How can a small helical protein cover exposed nonpolar side chains while also satisfying the charges and polar groups around them? This site, on an ArsR family transcriptional regulator from Actinomycetes, posed that problem with a tryptophan, valines and a proline set among glutamine, lysine, arginine and glutamate.

Target sequence: MLKRMATAPLPTPLPARAAPTGPGTRADSDASGLAGLPVVCCTPLTRAPLPAEEAERLVTVLRAIAVPARLRLLSMIYARENGEACVCELTEPLGLSQPTVSHHLKVLVDAGLITRDKRGVWAYYRAVPDALAALATVFAPPR

Starting binder, 67 residues: GLSREERARRVERLLRRMYAEAERGDYAAVERIGLQIENPDAANAAAYLVLKGESFEVARREVLQFV

Computed backbone of the complex, before any changes:
Amino acid sequence: MLKRMATAPLPTPLPARAAPTGPGTRADSDASGLAGLPVVCCTPLTRAPLPAEEAERLVTVLRAIAVPARLRLLSMIYARENGEACVCELTEPLGLSQPTVSHHLKVLVDAGLITRDKRGVWAYYRAVPDALAALATVFAPPR
Amino acid sequence: GLSREERARRVERLLRRMYAEAERGDYAAVERIGLQIENPDAANAAAYLVLKGESFEVARREVLQFV
């Protein structure tokens, strides 16, 4: 049985460490990343009947958040002042195993609700505010 | 490629080395060895569990789920 060593230094949450300060974060992949952003695919339900393709994309996003653990992860990431968290900050409050947390985060990434950035051995997850705003638009009441 | 069993044995050997380095207080080595784990989610989980002081058996069980 391993002895409990003095607590090793976990990666410190950095203020805006992954904050885009250079042009490298806006590569052409950002434009092609619109496939993961609900804003392009979703219109307000009150404006016109949803086309089938848009309903399928919306359902994918809704399924991603319709699990309590994933909703909590989303909230924890989006509520941070710098808009990002490492997996170490997310795991302990949930009381879930690493594979379970990793699976949930992947579902949120695949739905376009967060992005993943690898820094050395560590994974960081960042909010996509436009995605949440687009989802809010879908359900906005008529003007 | 390696069989699933061979991948699991390789990951387990890397995990044991990470625990040995953590016991020596060489946390940079823990991260460097973790990068040798091919699956990046497994690597992240291993580094986290080792550095937080989780038992080897719990860490092994969780990390091998990525294999």

All structures and outcomes here were predicted by computation, and binding was never measured. Every swap was made in the binder, and each candidate was built from, and compared with, the best design so far.

## Candidate 1: positions 44 and 47

N44→H and A47→V changed helix 3. N44 lay against target W122 and hydrogen-bonded to the target's A123 backbone, while A47 touched target V121 and W122. The calculation strongly disfavored the pair. No reliable pose emerged, perhaps because larger side chains crowded this close approach.

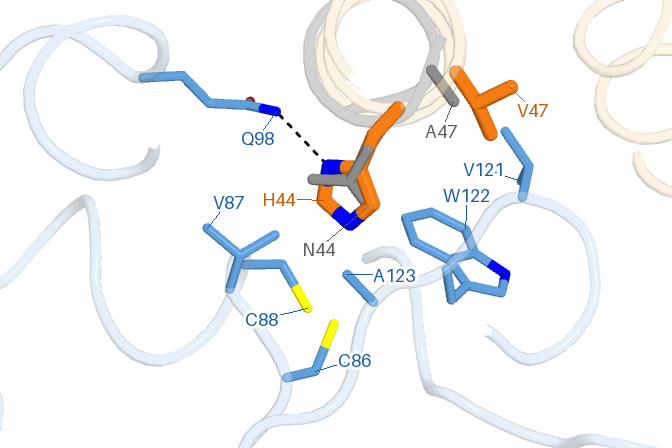
N44→H and A47→V near target V121, W122 and A123, with old side chains gray, new ones orange and target residues blue. Only one of the repeated predictions is pictured each time, with dashes for its possible hydrogen bonds; the discussion ignores those that don't recur across predictions.

## Candidate 2: positions 44 and 45

N44→Q lengthened the amide that reached the target's A123 backbone, and A45→Y replaced a methyl resting on target Q98. This candidate was heavily disfavored and could not be placed with confidence. Either a misplaced amide or the bulky ring could have been responsible.

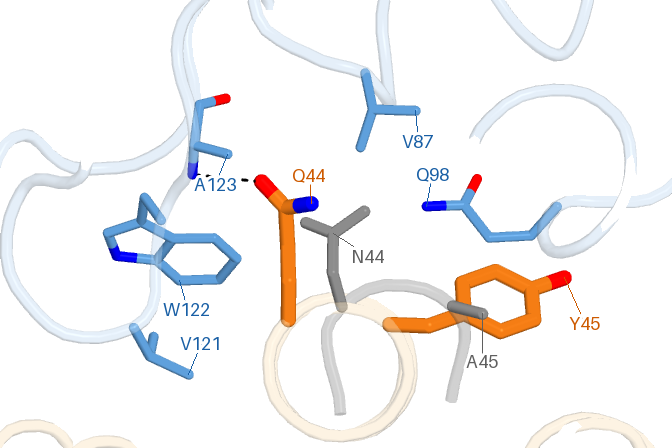
N44→Q and A45→Y beside target Q98, W122 and A123.

## Candidate 3: positions 41 and 48

D41→M removed the charge paired with target R116. Y48→F took the hydroxyl from a ring touching target L10, C88, T91, Q98 and W122. Together they were strongly disfavored, leaving the binding mode uncertain. The lost salt bridge was a plausible cause, though the hydroxyl may also have mattered.

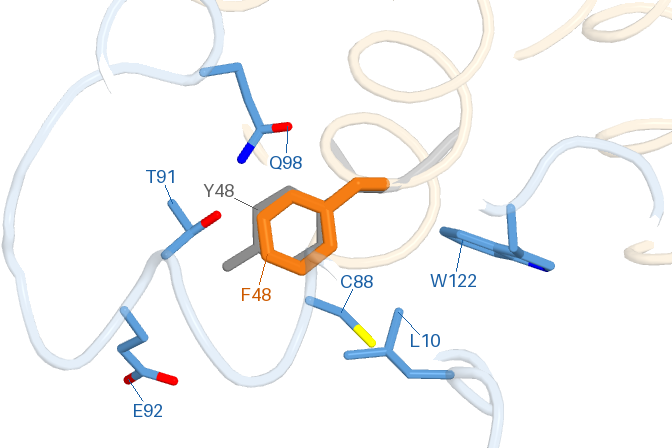
Y48→F, laid onto the earlier pose, among target C88, T91, Q98 and W122.

## Candidate 4: positions 48 and 62

Y48→L replaced that same ring, and E62→V changed a helix 4 residue that lay along target S97 and P99 and hydrogen-bonded to the Q98 backbone. The calculation disfavored this by a wide margin and found no dependable pose. Leucine offers less surface than tyrosine, and valine's side chain cannot hydrogen-bond, so both may have contributed.

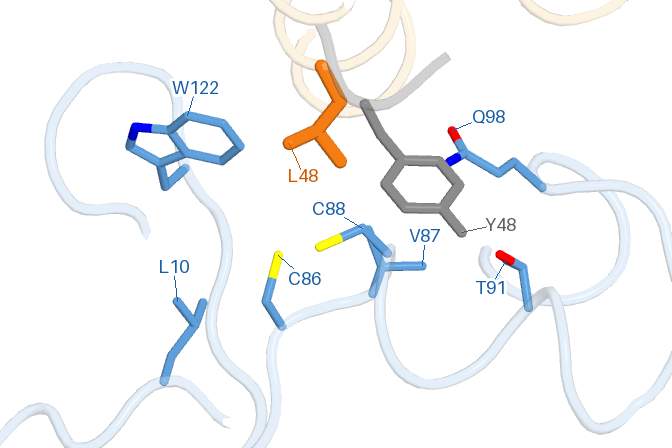
Y48→L near target C88, T91, Q98 and W122.

## Candidate 5: positions 34 and 40

G34→A added a methyl in helix 2, where glycine only grazed target V121. P40→D replaced a proline resting against target K118. The calculation favored this candidate, which became the best design so far.

D40 kept the contact with target K118 and added a salt bridge to it, while A34 remained marginal to the interface. Binder L35 lost contact with target G120, and binder Y48 with target L10. The charge pair probably helped, but alanine also tends to stabilize helices relative to glycine, and neither swap was tested alone.

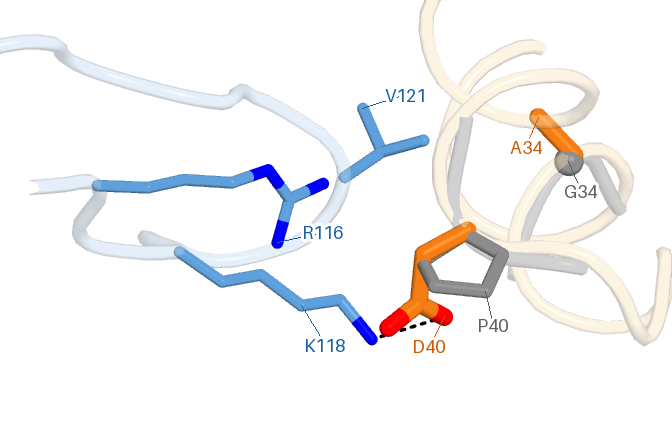
P40→D and G34→A with target R116, K118 and V121.

## Candidate 6: positions 62 and 65

E62→Y and Q65→M altered two residues touching target P99, the first also bonded to the target's Q98 backbone. The result was sharply disfavored, with no trustworthy pose. As in candidate 4, losing the glutamate's hydrogen bond may have hurt.

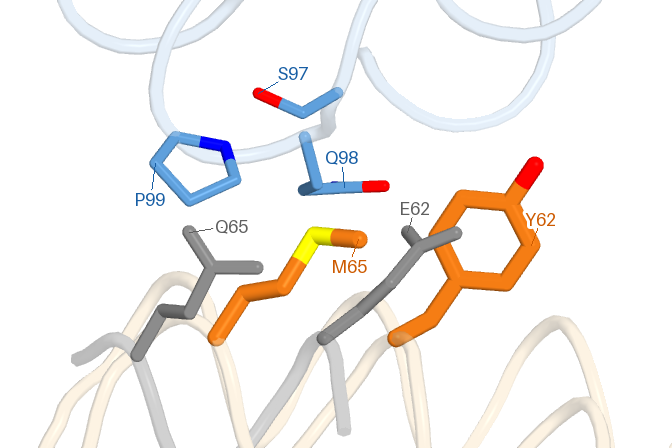
E62→Y and Q65→M beside target S97, Q98 and P99.

## Candidate 7: positions 19 and 44

Y19→Q changed a helix 1 residue with no lasting target contact, and N44→S shortened the side chain that met target W122 and A123. The pair was disfavored. S44 gave up both contacts and hydrogen-bonded to the target's V121 backbone instead. That may have been a poor exchange, although Q19 could have affected the binder's own fold.

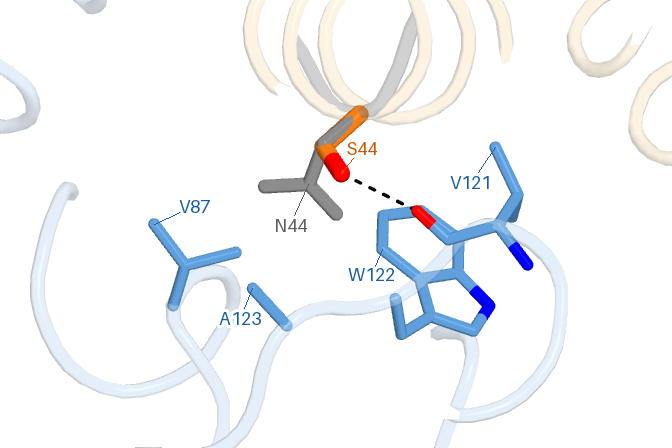
N44→S near target V121, W122 and A123.

## Candidate 8: positions 44 and 51

N44→V removed the amide beside target W122 and A123, while L51→W enlarged a helix 3 residue that also leaned on W122. The calculation strongly disfavored them. V44 touched target A123, and W51 reached target L10, P15 and W122. However, binder E31 and Y48 stopped packing against W122, and binder F66 left target Q98. The new contacts seemed to come at the expense of established ones.

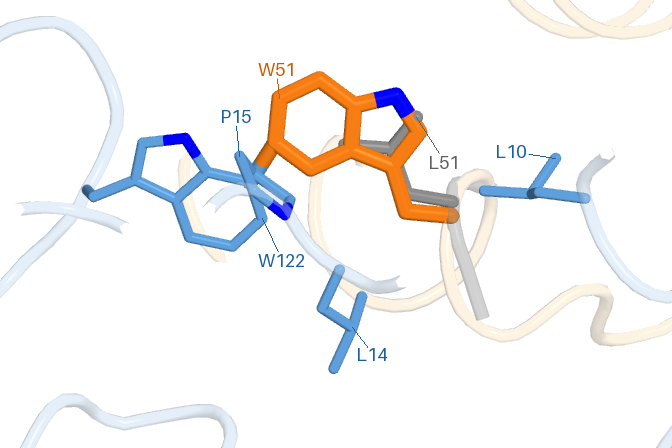
L51→W near target L10, P15 and W122, with the old binder laid onto the new pose.

## Candidate 9: positions 31 and 66

E31→G deleted a helix 2 side chain that lay across target V121 and W122 and hydrogen-bonded to the latter. F66→H changed the helix 4 ring covering target Q98, P99 and S102. This combination was heavily disfavored, and its placement was unresolved. Both swaps likely weakened packing, and glycine may also have loosened its helix.

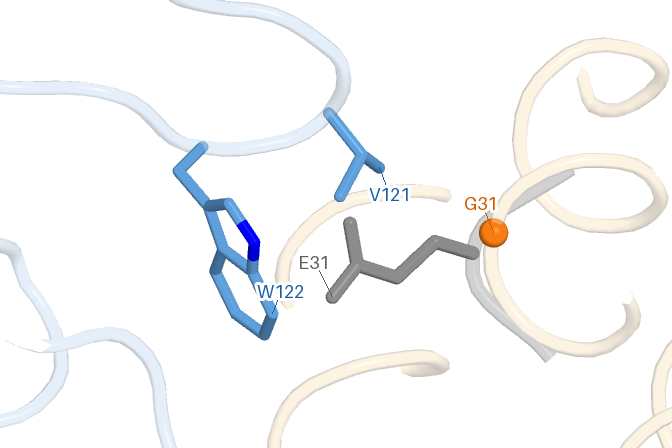
E31→G, laid onto the earlier pose, beside target V121 and W122.

## Candidate 10: positions 40 and 47

D40→T removed the charge facing target K118, and A47→F put a ring where a methyl met target V121 and W122. Strongly disfavored by the calculation, the candidate had no reliable pose. A missing salt bridge, crowding at position 47, or both could account for this.

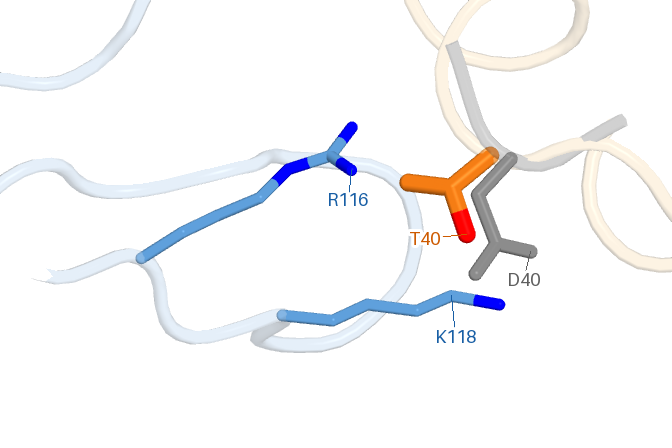
D40→T with target R116 and K118.

## Candidate 11: positions 27 and 65

Y27→H changed a loop residue touching target A8, and Q65→E put a charge on the side chain against target P99. The pair was favored and was carried forward, along with A34 and D40, in the best design so far.

H27 made no persistent target contact, E65 still touched target P99, and binder N44 lost its hydrogen bond to target A123. These contacts did not explain the gain.

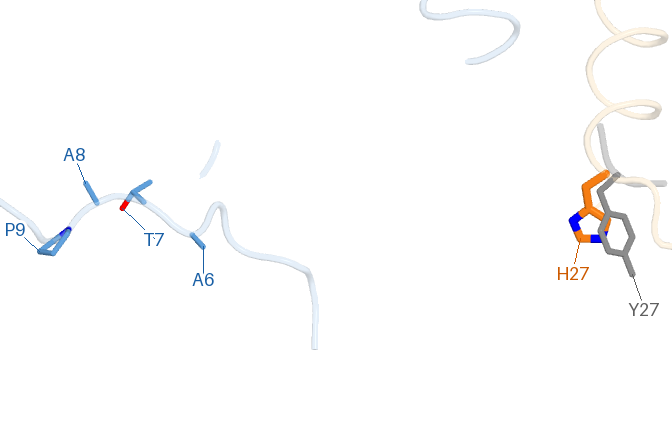
Y27→H near target A6, T7, A8 and P9.

## Candidate 12: positions 41 and 47

D41→L replaced the partner of target R116, and A47→S added a hydroxyl against target V121 and W122. The calculation disfavored this markedly and settled on no clear pose. As in candidate 3, a nonpolar residue at 41 could not pair with arginine, and burying serine's hydroxyl may have added a cost.

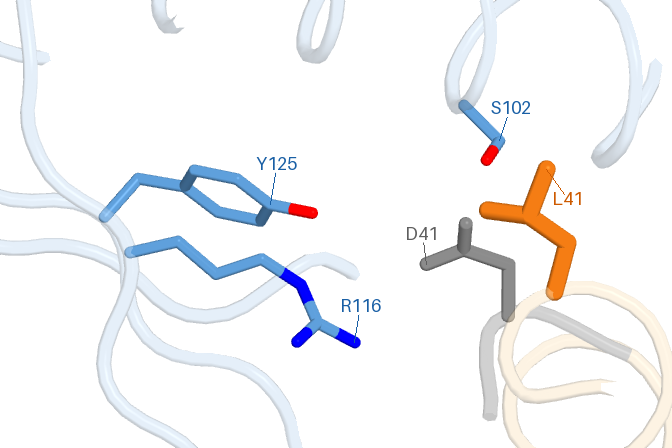
D41→L, laid onto the earlier pose, near target S102, R116 and Y125.

## Candidate 13: positions 35 and 62

L35→Y enlarged a helix 2 contact with target V121, while E62→D shortened the acid reaching the target's Q98 backbone. These swaps were strongly disfavored, and the complex was poorly defined. Charge alone may not have sufficed at 62 without glutamate's reach, or tyrosine may have fitted badly.

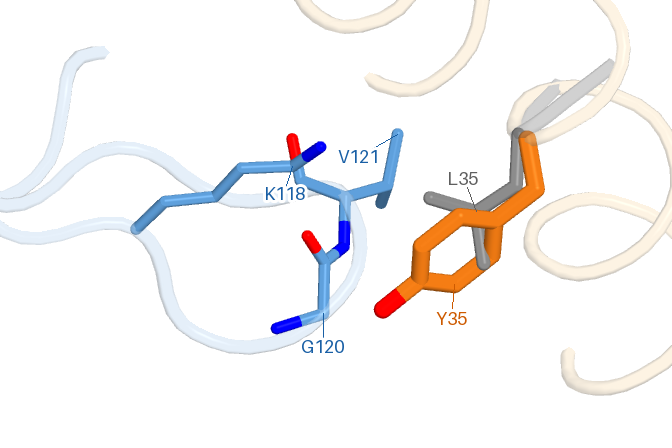
L35→Y, laid onto the earlier pose, beside target K118, G120 and V121.

## Candidate 14: positions 35 and 44

L35→W and N44→F placed aromatic rings where the binder touched target V121 and W122, respectively. The calculation heavily disfavored the result and gave no credible pose. There was probably too little room around this target turn.

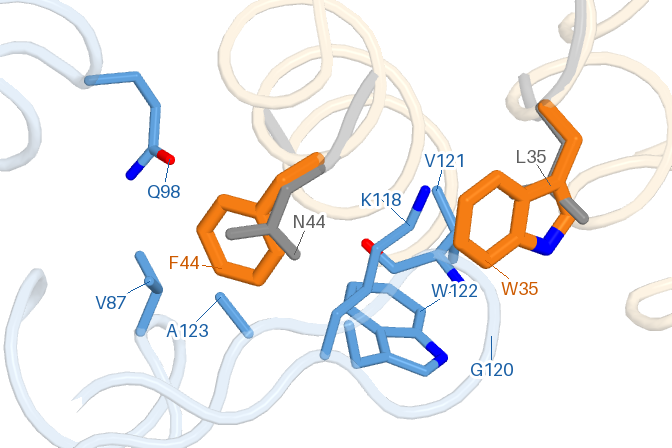
N44→F and L35→W, laid onto the earlier pose, around target G120, V121, W122 and A123.

## Candidate 15: positions 31 and 52

E31→K reversed the charge of the hydrogen-bond partner of target W122. K52→I removed a helix 3 lysine that formed a salt bridge with target E92. The candidate was disfavored by a large margin, with no dependable placement. Neither new side chain could supply the old polar interaction, which was a likely reason.

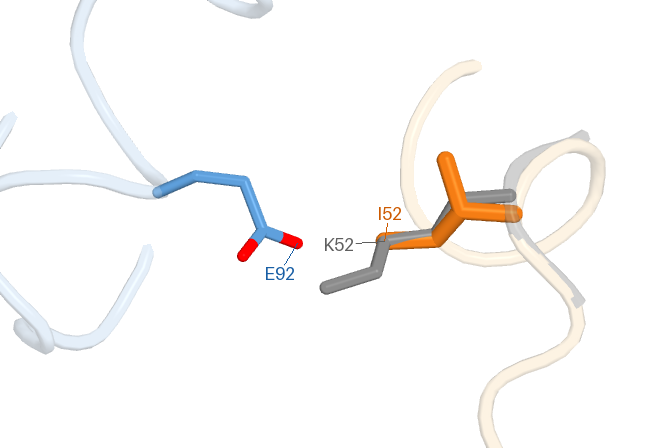
K52→I, laid onto the earlier pose, with target E92.

## Candidate 16: positions 35 and 47

L35→D put a charge on a residue touching target V121, and A47→W greatly enlarged one touching target V121 and W122. The calculation sharply disfavored the pair, leaving the pose in doubt. A carboxylate probably suited the valine poorly, and tryptophan may not have fitted alanine's space.

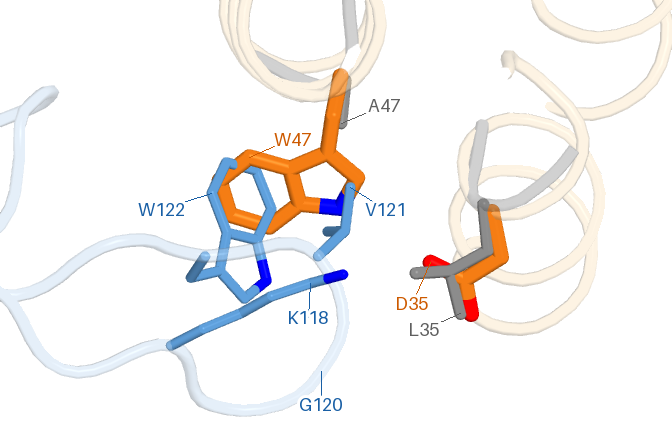
A47→W and L35→D, laid onto the earlier pose, near target G120, V121 and W122.

## Candidate 17: positions 40 and 49

D40→W replaced the acid paired with target K118, and L49→H changed a leucine against target Q98. This was strongly disfavored.

The binder shifted. W40 spread over target K118, V121, W122 and A123 and hydrogen-bonded to the G120 backbone, but the salt bridge was gone. Binder N44 traded its contact with target W122 for hydrogen bonds to Q98 and the V121 backbone. H49 hardly reached target Q98, binder A45 left it, and binder E62 left target S97. Local gains apparently failed to repay the wider disruption.

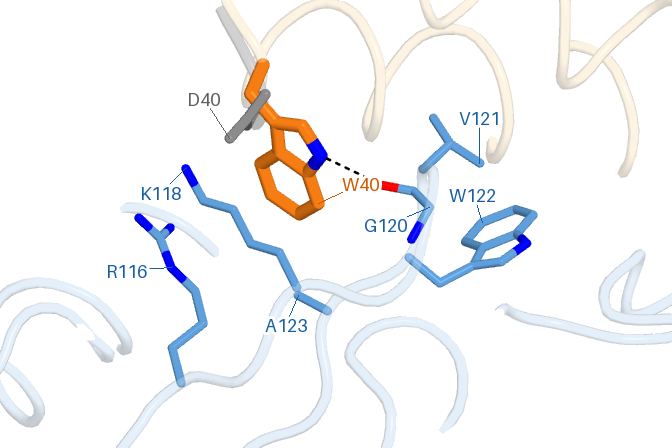
D40→W among target K118, G120, V121 and W122, with the old binder laid onto the new pose.

## Candidate 18: positions 45 and 51

A45→R and L51→F enlarged residues touching target Q98 and W122, respectively. The calculation disfavored them heavily. Both kept their partners, but the pose moved: binder N44 gained hydrogen bonds to target Q98 and the V121 backbone, binder Y48 lost target T91 and Q98, and binder L49 also lost Q98. The added bulk may have levered helix 3 out of position.

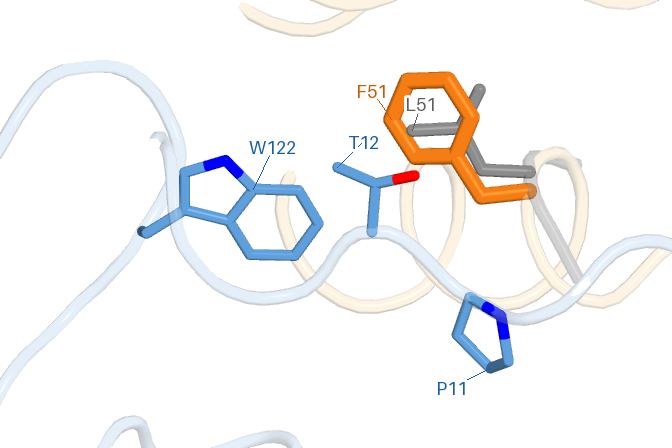
L51→F near target P11, T12 and W122, with the old binder laid onto the new pose.

## What the target wanted

Candidate 11 was the best overall. With G34→A, P40→D, Y27→H and Q65→E, it was strongly favored over the start, and its interface was predicted with confidence.

Final sequence: GLSREERARRVERLLRRMYAEAERGDHAAVERIALQIENDDAANAAAYLVLKGESFEVARREVLEFV

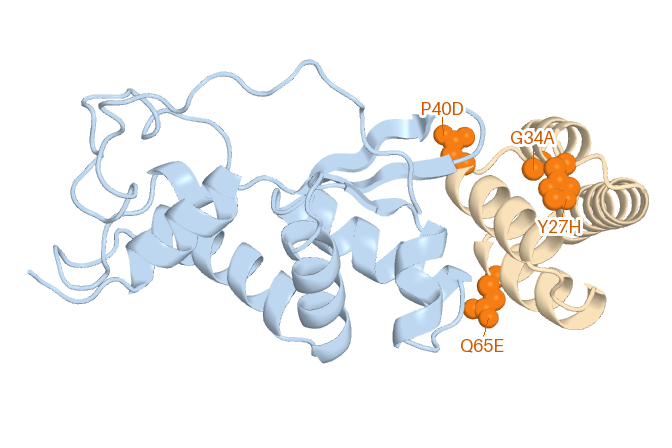
The final complex, with the target pale blue, the binder pale orange and side chains that differ from the start as orange spheres.

The predictions favored a close-fitting helix 3, with small alanines at 45 and 47, asparagine at 44, leucines at 49 and 51, and Y48 spanning target C88, T91, Q98 and W122. Complementary charges flanked this core: binder D40, D41 and K52 met target K118, R116 and E92, respectively. On one side, binder E31 hydrogen-bonded to target W122 and binder L35 covered target V121. On the other, binder E62 reached the target's Q98 backbone, while binder E65 and F66 lay against target P99.

Because swaps came in pairs, these single-position preferences remained inferences. The predictions argued against adding bulk near target V121, W122 and Q98, removing the flanking charges, or gaining contacts in ways that displaced existing packing.